Client: The target is a winged helix-turn-helix domain-containing protein from an Acidobacteriota bacterium, possibly just one domain of it.

Target sequence: MVIQQIGETAGRIWHTLDEEGELRVSTLKRQVDVPEPIVYMALGWLAREDKLEVKPQGRTFVVRLK

Starting minibinder, 83 residues: DESEAITAAELIDELSRILSRRGPEASEAVERARRRYRRSLEEGEASESEAAGLFLFELATSFPLGGFPEEFDEVLERFLRRQ

In silico complex, binder last:
């Protein structure tokens, strides 16, 4: 189901940021290799759980773990 | 039926309908997400796909993972099929 894929992607994003620090969303999209909507949903759920800082940068944004 | 793909605009309309009837807090979250979608497109800074992503991001910040109804999952899956 799509919900399970979103949860799995959130875990992968968390680990990527833990290892690499602050990244642009475009970089994350390339690394996790899932459809773009899944990436955005996963990021939203990490943000809802207060695990993520989101910072605008031009027309996109960068994210890092809190 | 899950066989038919939908556009980003259809995704947003369907998810808005499904979630808005859950109360005023849900309606506010949906309206905030729709504004983000519209703003990204009007400013010419996002593709339809990116704008839909920003809509979904905003929704996910407002609802817990298990708080989306089954209808939500079905609509999202139809949108992903188009991608």
């Amino acid at each position: 189901m799509v919900i399970q894929q979103i949860g799995e992607t959130a875990g992968r994003i968390w680990h990527t940021l833990d290892e690499e620090g602050e990244l642009r969303v475009s970089t994350l999209k390339r690394q996790v290799d899932v459809p773009e909507p899944i990436v955005y949903m996963a990021l939203g759920w990490l943000a809802r759980e207060d695990k993520l800082e989101v910072k605008p940068q031009g027309r996109t944004f960068v994210v890092r773990l809190k | 039926d899950e066989s038919e793909a939908i556009t980003a605009a259809e995704l947003i309309d369907e998810l808005s309908r499904i979630l808005s009837r859950r109360g005023p807090e849900a309606s506010e979250a949906v309206e905030r997400a729709r504004r983000r979608y519209r703003r990204s497109l009007e400013e010419g800074e996002a593709s339809e796909s990116e704008a839909a992503g920003l809509f979904l991001f905003e929704l996910a910040t407002s609802f817990p993972l298990g708080g989306f109804p089954e209808e939500f999952d079905e609509v999202l899956e139809r949108f992903l099929r188009r991608q």

Where is the site?

Consultant: It is a mostly helical surface. Binder helix 3 lies across target Y40, M41 and G44, the following loop meets target W45 and R48, and helix 4 covers target V2, I3, P37 and I38. The structures are modelled, and every binding effect is a prediction rather than a measurement.

Client: True or false: with R36M, L56I and T61Y, the binder no longer binds as well.

Consultant: True, predicted binding is far worse, with no reliable pose. Originally, R36 in helix 2 grazes target F61, while L56 and T61 in helix 3 meet target P37/M41 and G44, respectively. Tyrosine may be too bulky there, but its effect isn't isolated. The starting design remains our template, the best so far.

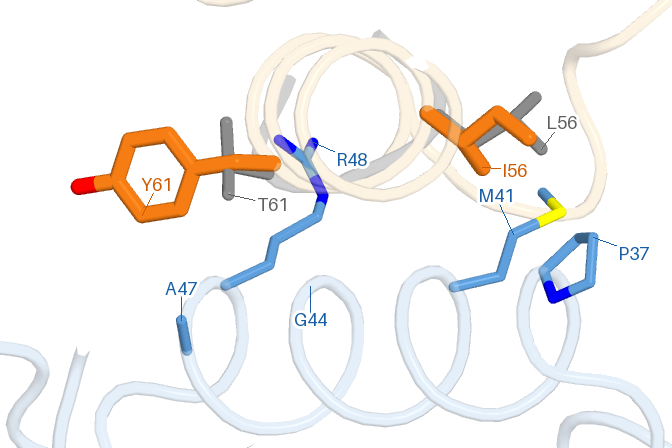
Binder T61Y and L56I, old side chains gray and new orange, with target P37, M41 and G44 in blue. Here and below, any dashes link polar atoms that lie close in one sampled model; the discussion ignores those that don't recur across predictions.

Client: Is binding impaired by L56E, P64Y and L65M?

Consultant: Yes, severely in the prediction, which finds no convincing pose. Template loop residues P64 and L65 rest on target R48 and W45, respectively. L56 covers target P37 and M41, where burying a charge could be costly.

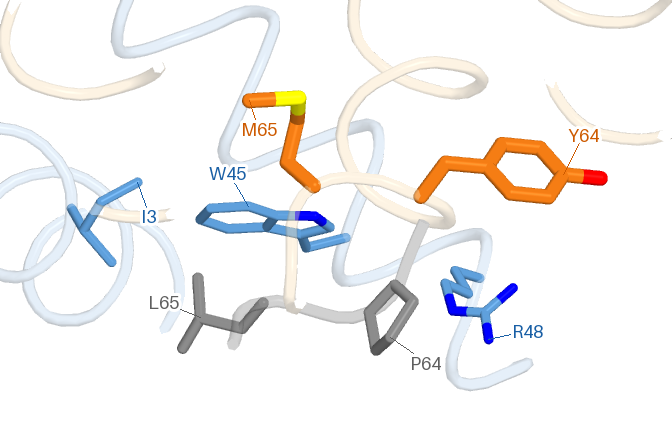
Binder P64Y and L65M overlaid on the template pose, near target W45 and R48.

Client: Would T61I with L80F hurt how this binder sticks?

Consultant: Yes, it's predicted to hurt. Binder position 61 trades packing on target G44 for a backbone hydrogen bond to target R48, which loses its contact with binder P64. In helix 4, F80 keeps leucine's partners. Either larger side chain might fit less comfortably.

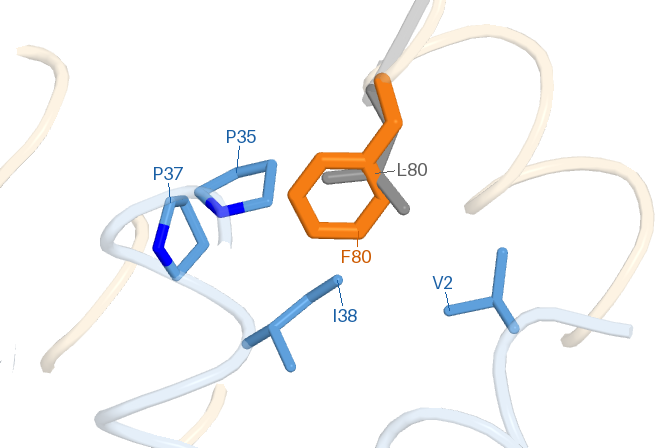
Binder L80F beside target V2, P35, P37 and I38.

Client: Would E50N and P64L likely compromise the hold?

Consultant: Yes, the predicted hold is much weaker and the pose uncertain. Neutralizing E50 in helix 3 should ease repulsion from target E36, while replacing P64, which touches target R48, may relax the binder's loop. Their effects can't be separated.

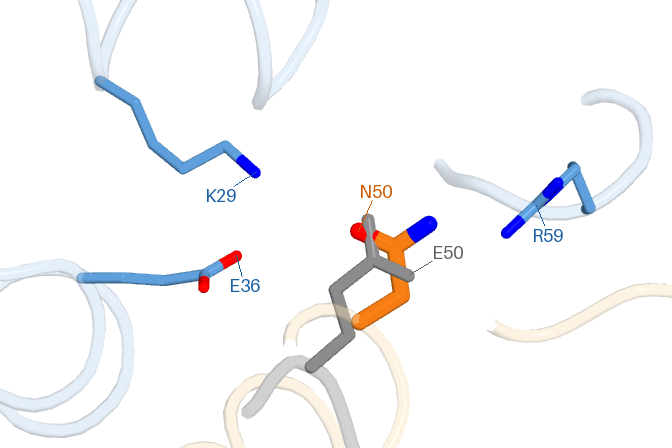
Binder E50N overlaid on the template pose, near target K29, E36 and R59.

Client: Would you expect F57R and F68Y to loosen the hold?

Consultant: Yes, I'd expect it to loosen greatly. F57 in helix 3 covers target Y40, L43 and G44; arginine keeps only Y40. Binder loop position 68 keeps target M41 but exchanges W45 for I3. A charged side chain probably suits the nonpolar patch under binder F57 poorly.

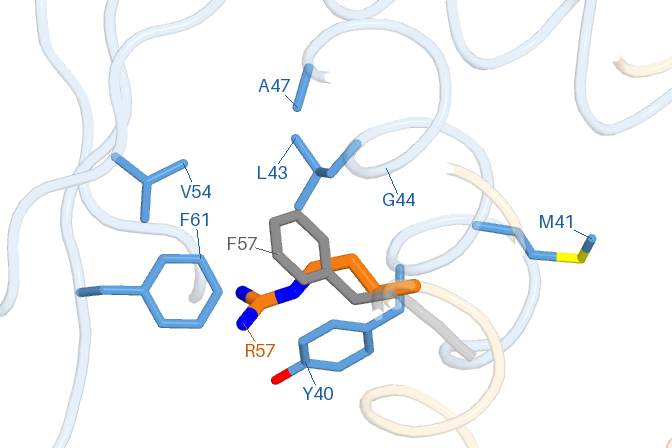
Binder F57R beside target Y40, L43 and G44.

Client: True or false: with F68I and L76E, the design binds less well than the template.

Consultant: True, far less well by prediction, and no dependable pose emerges. Template F68 contacts target M41 and W45, and L76 in helix 4 contacts target V2. Losing the ring or adding charge could disrupt this hydrophobic packing.

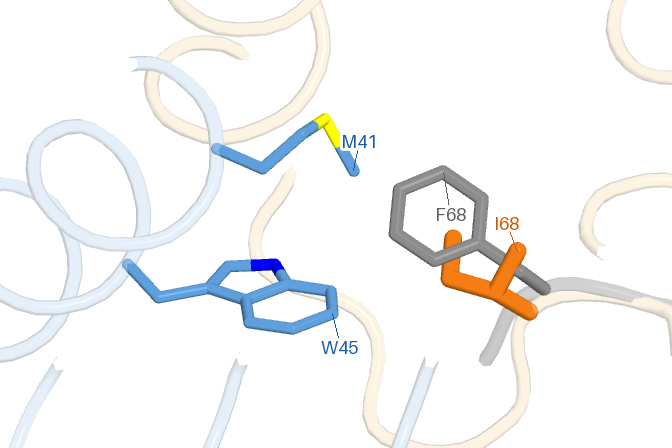
Binder F68I overlaid on the template pose, near target M41 and W45.

Client: Is binding impaired by F57L and F72L?

Consultant: Yes, predicted binding is greatly impaired. Binder L57 keeps target Y40 and L43 but loses G44, as does binder T61. Position 72 in helix 4 lets go of target M41. Leucine is hydrophobic too, but may lack the rings' reach.

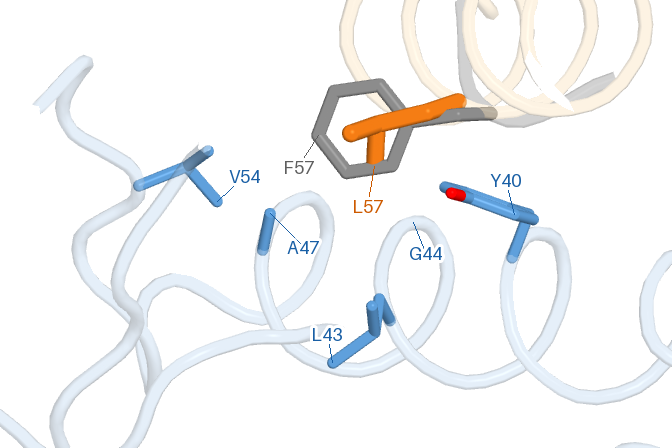
Binder F57L beside target Y40, L43 and G44.

Client: Would T61A hurt how it sticks?

Consultant: No, it's predicted to help. Alanine still rests on target G44, and binder F57 gains target A47. Binder E50 moves clear of target E36, though binder D73 loses its hydrogen bonds to the target backbone. Glycine has no side chain, so a small partner may let the helices settle closer, consistent with the poorer tyrosine and isoleucine designs. T61A joins the template.

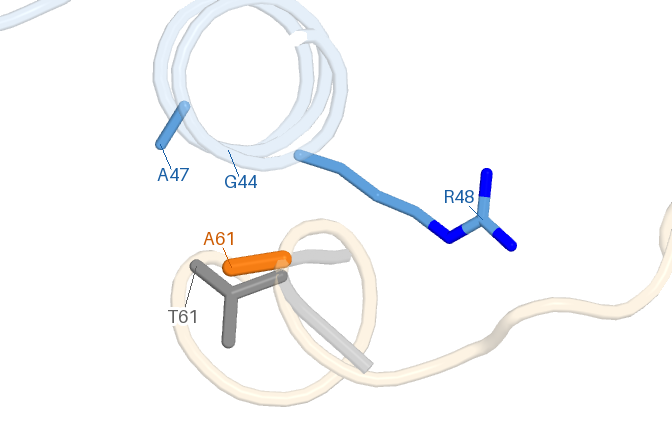
Binder T61A beside target G44, A47 and R48.

Client: Would A60F and F63L likely compromise the hold?

Consultant: Unlikely; the modelled hold tightens. In helix 3, F60 keeps alanine's contacts with target M41 and G44 and adds I6 and W45, although binder F68 and F72 leave M41. Binder loop position 63 retains a backbone hydrogen bond to target R48. The new ring plausibly fills spare hydrophobic space, but neither substitution is isolated. Both carry forward.

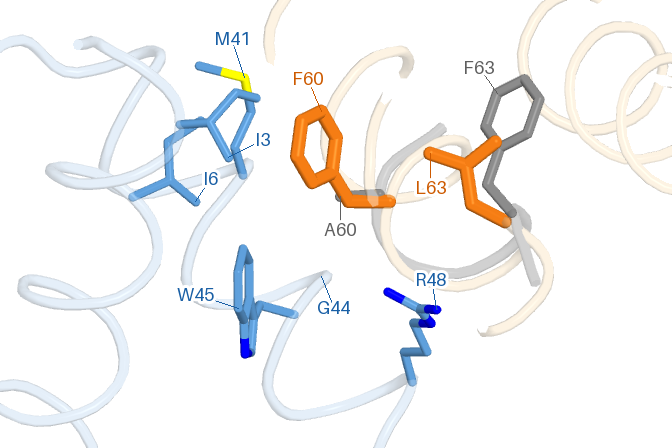
Binder A60F and F63L beside target I6, M41, G44, W45 and R48.

Client: Would you expect G53A, S62A and D73S to loosen the hold?

Consultant: No, it's predicted to tighten. In helix 3, G53 only brushes target Y40, whereas alanine sits against it and target E36. Binder position 62 gains a glancing contact with target R48. In helix 4, S73 gives up aspartate's hydrogen bonds, regained in the previous design, to the backbone of target V2 and I3. Added packing may outweigh that loss. All three enter the template.

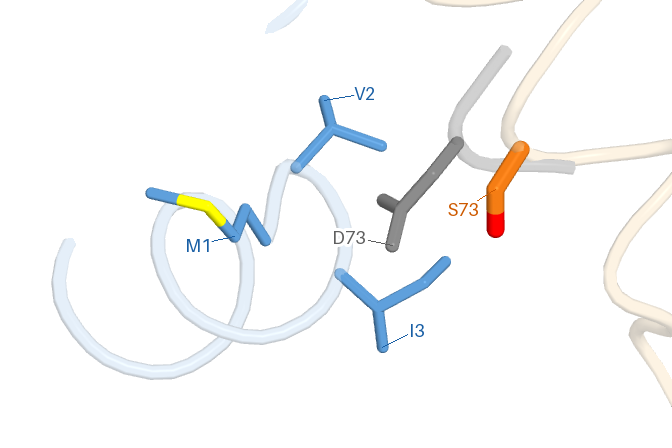
Binder D73S beside target M1, V2 and I3.

Client: True or false: with L80E, the design no longer binds as well.

Consultant: True, computed binding is far weaker. Leucine lies against target P37 and I38; glutamate merely skims I38 and nearby residues. This single substitution suggests that the patch needs a nonpolar partner.

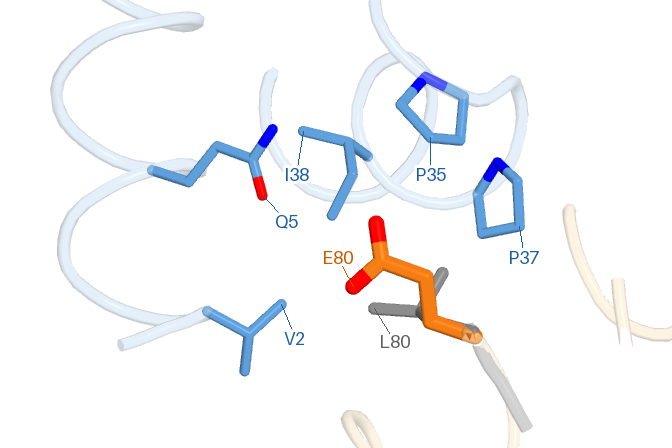
Binder L80E beside target V2, P35, P37 and I38.

Client: Is binding impaired by S49N and F57V?

Consultant: Yes, heavily in the prediction, leaving no trustworthy pose. Template S49 in helix 3 hardly reaches target E36, while F57 spans target Y40, L43, G44 and A47. Shrinking that ring to valine seems the likelier cause.

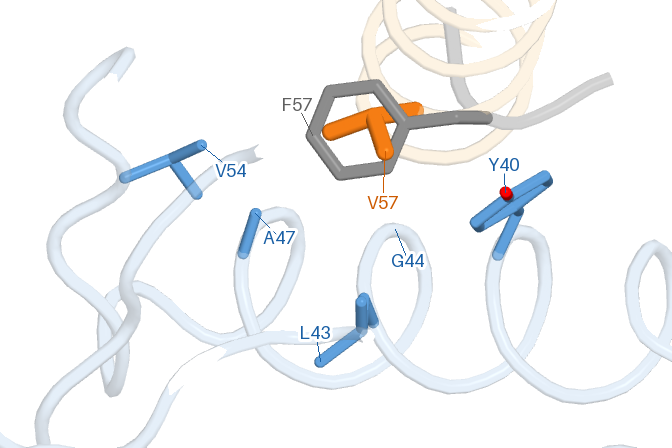
Binder F57V overlaid on the template pose, near target Y40, L43, G44 and A47.

Client: Would E2P and L15V hurt how it sticks?

Consultant: No, they're predicted to help. Binder position 2 is in the opening loop and 15 in helix 1. Neither steadily touches the target before or after, so contacts don't explain the gain. Both are kept.

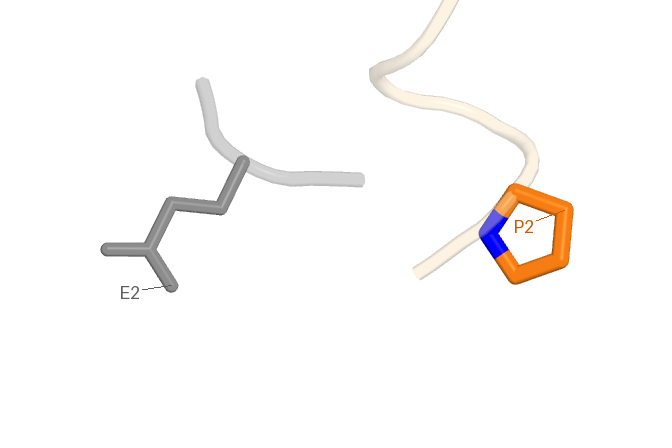
Binder E2P, with the old binder overlaid on the new pose and no target residue nearby.

Client: Would L56M, F60Y and A62I likely compromise the hold?

Consultant: Yes, the predicted hold is far poorer, with the pose unresolved. Template L56 meets target M41, F60 nestles among target I3, I6, M41 and G44, and A62 grazes target R48. Burying tyrosine's hydroxyl could be costly, though the other substitutions may contribute.

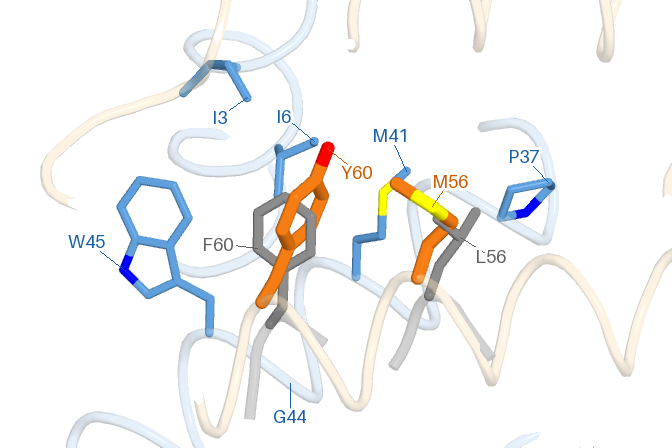
Binder F60Y and L56M overlaid on the template pose, near target I3, I6, M41 and G44.

Client: Would you expect E77L and F79L to loosen the hold?

Consultant: Yes, the modelled hold loosens sharply. These helix 4 positions still touch target V2 and P37, respectively, so the contacts offer no clear explanation.

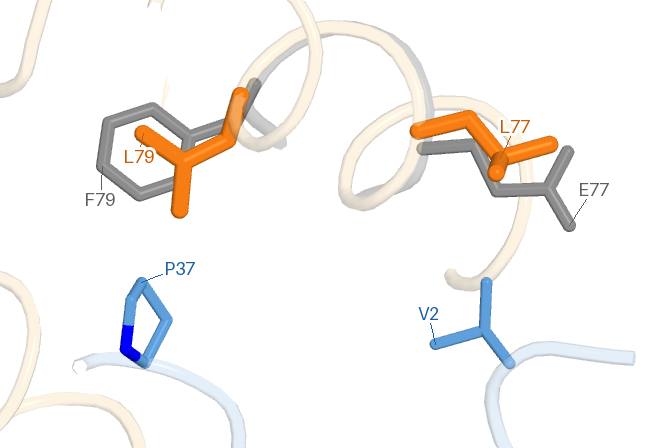
Binder E77L and F79L beside target V2 and P37.

Client: True or false: with L76F, the design binds less well than the template.

Consultant: True, predicted binding is weaker. The ring keeps target V2 and M41 and adds P37 and I38, but binder L80 loses those same two partners. The larger residue may simply displace its neighbour.

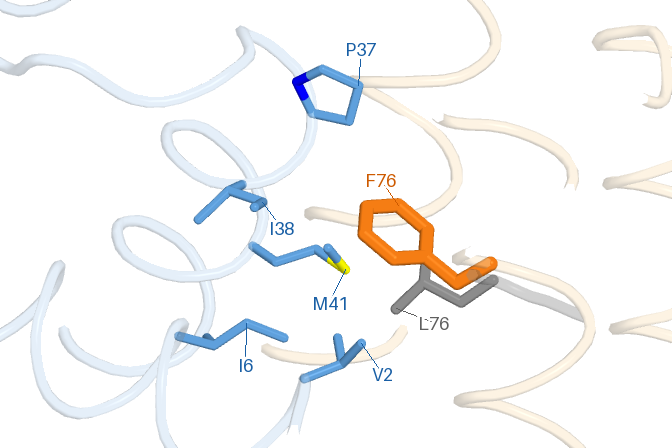
Binder L76F beside target V2, P37, I38 and M41.

Client: Is binding impaired by L41V?

Consultant: No, it's predicted to stay about the same. This helix 2 position has no lasting target contact either way. Binder E50 loses both a hydrogen bond to target Y40 and its unfavorable proximity to target E36, which may offset each other. The template keeps leucine.

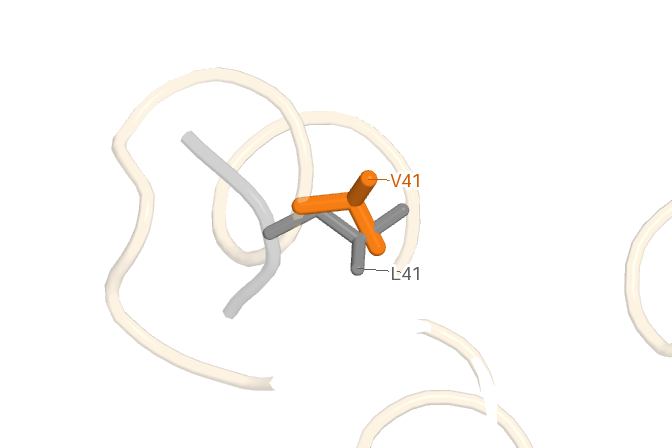
Binder L41V, with no target residue nearby.

Client: Which design is best overall?

Consultant: The one carrying E2P, L15V, G53A, A60F, T61A, S62A, F63L and D73S. It is predicted to bind far better than the start, with a confidently modelled interface.

Its sequence: DPSEAITAAELIDEVSRILSRRGPEASEAVERARRRYRRSLEEGEASESEAAALFLFELFAALPLGGFPEEFSEVLERFLRRQ

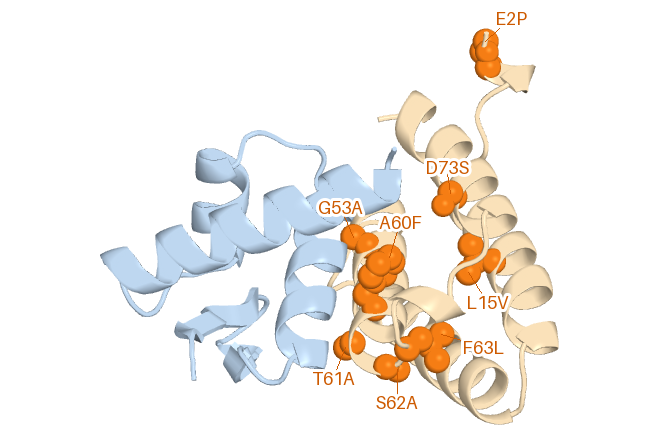
The final complex, target pale blue and binder pale orange, with substituted side chains as orange spheres.

Client: What does this target want from a binder?

Consultant: The predictions favor a hydrophobic helix 3 mixing large and small side chains. Binder F57 covers target Y40, L43 and G44, and binder F60 reaches target I3, I6 and M41. Alanine suits binder position 61, facing target G44, and apparently 53, facing target Y40.

Around that centre, they favor keeping binder L56 and L76 on target M41, L65 on target W45, and F79 and L80 on target P37. Avoid glutamate at binder position 80 and extra bulk at 76. With less certainty, because those substitutions come in combinations, avoid replacing F57, enlarging 61, adding a hydroxyl to F60, or putting charge at 56 or 76.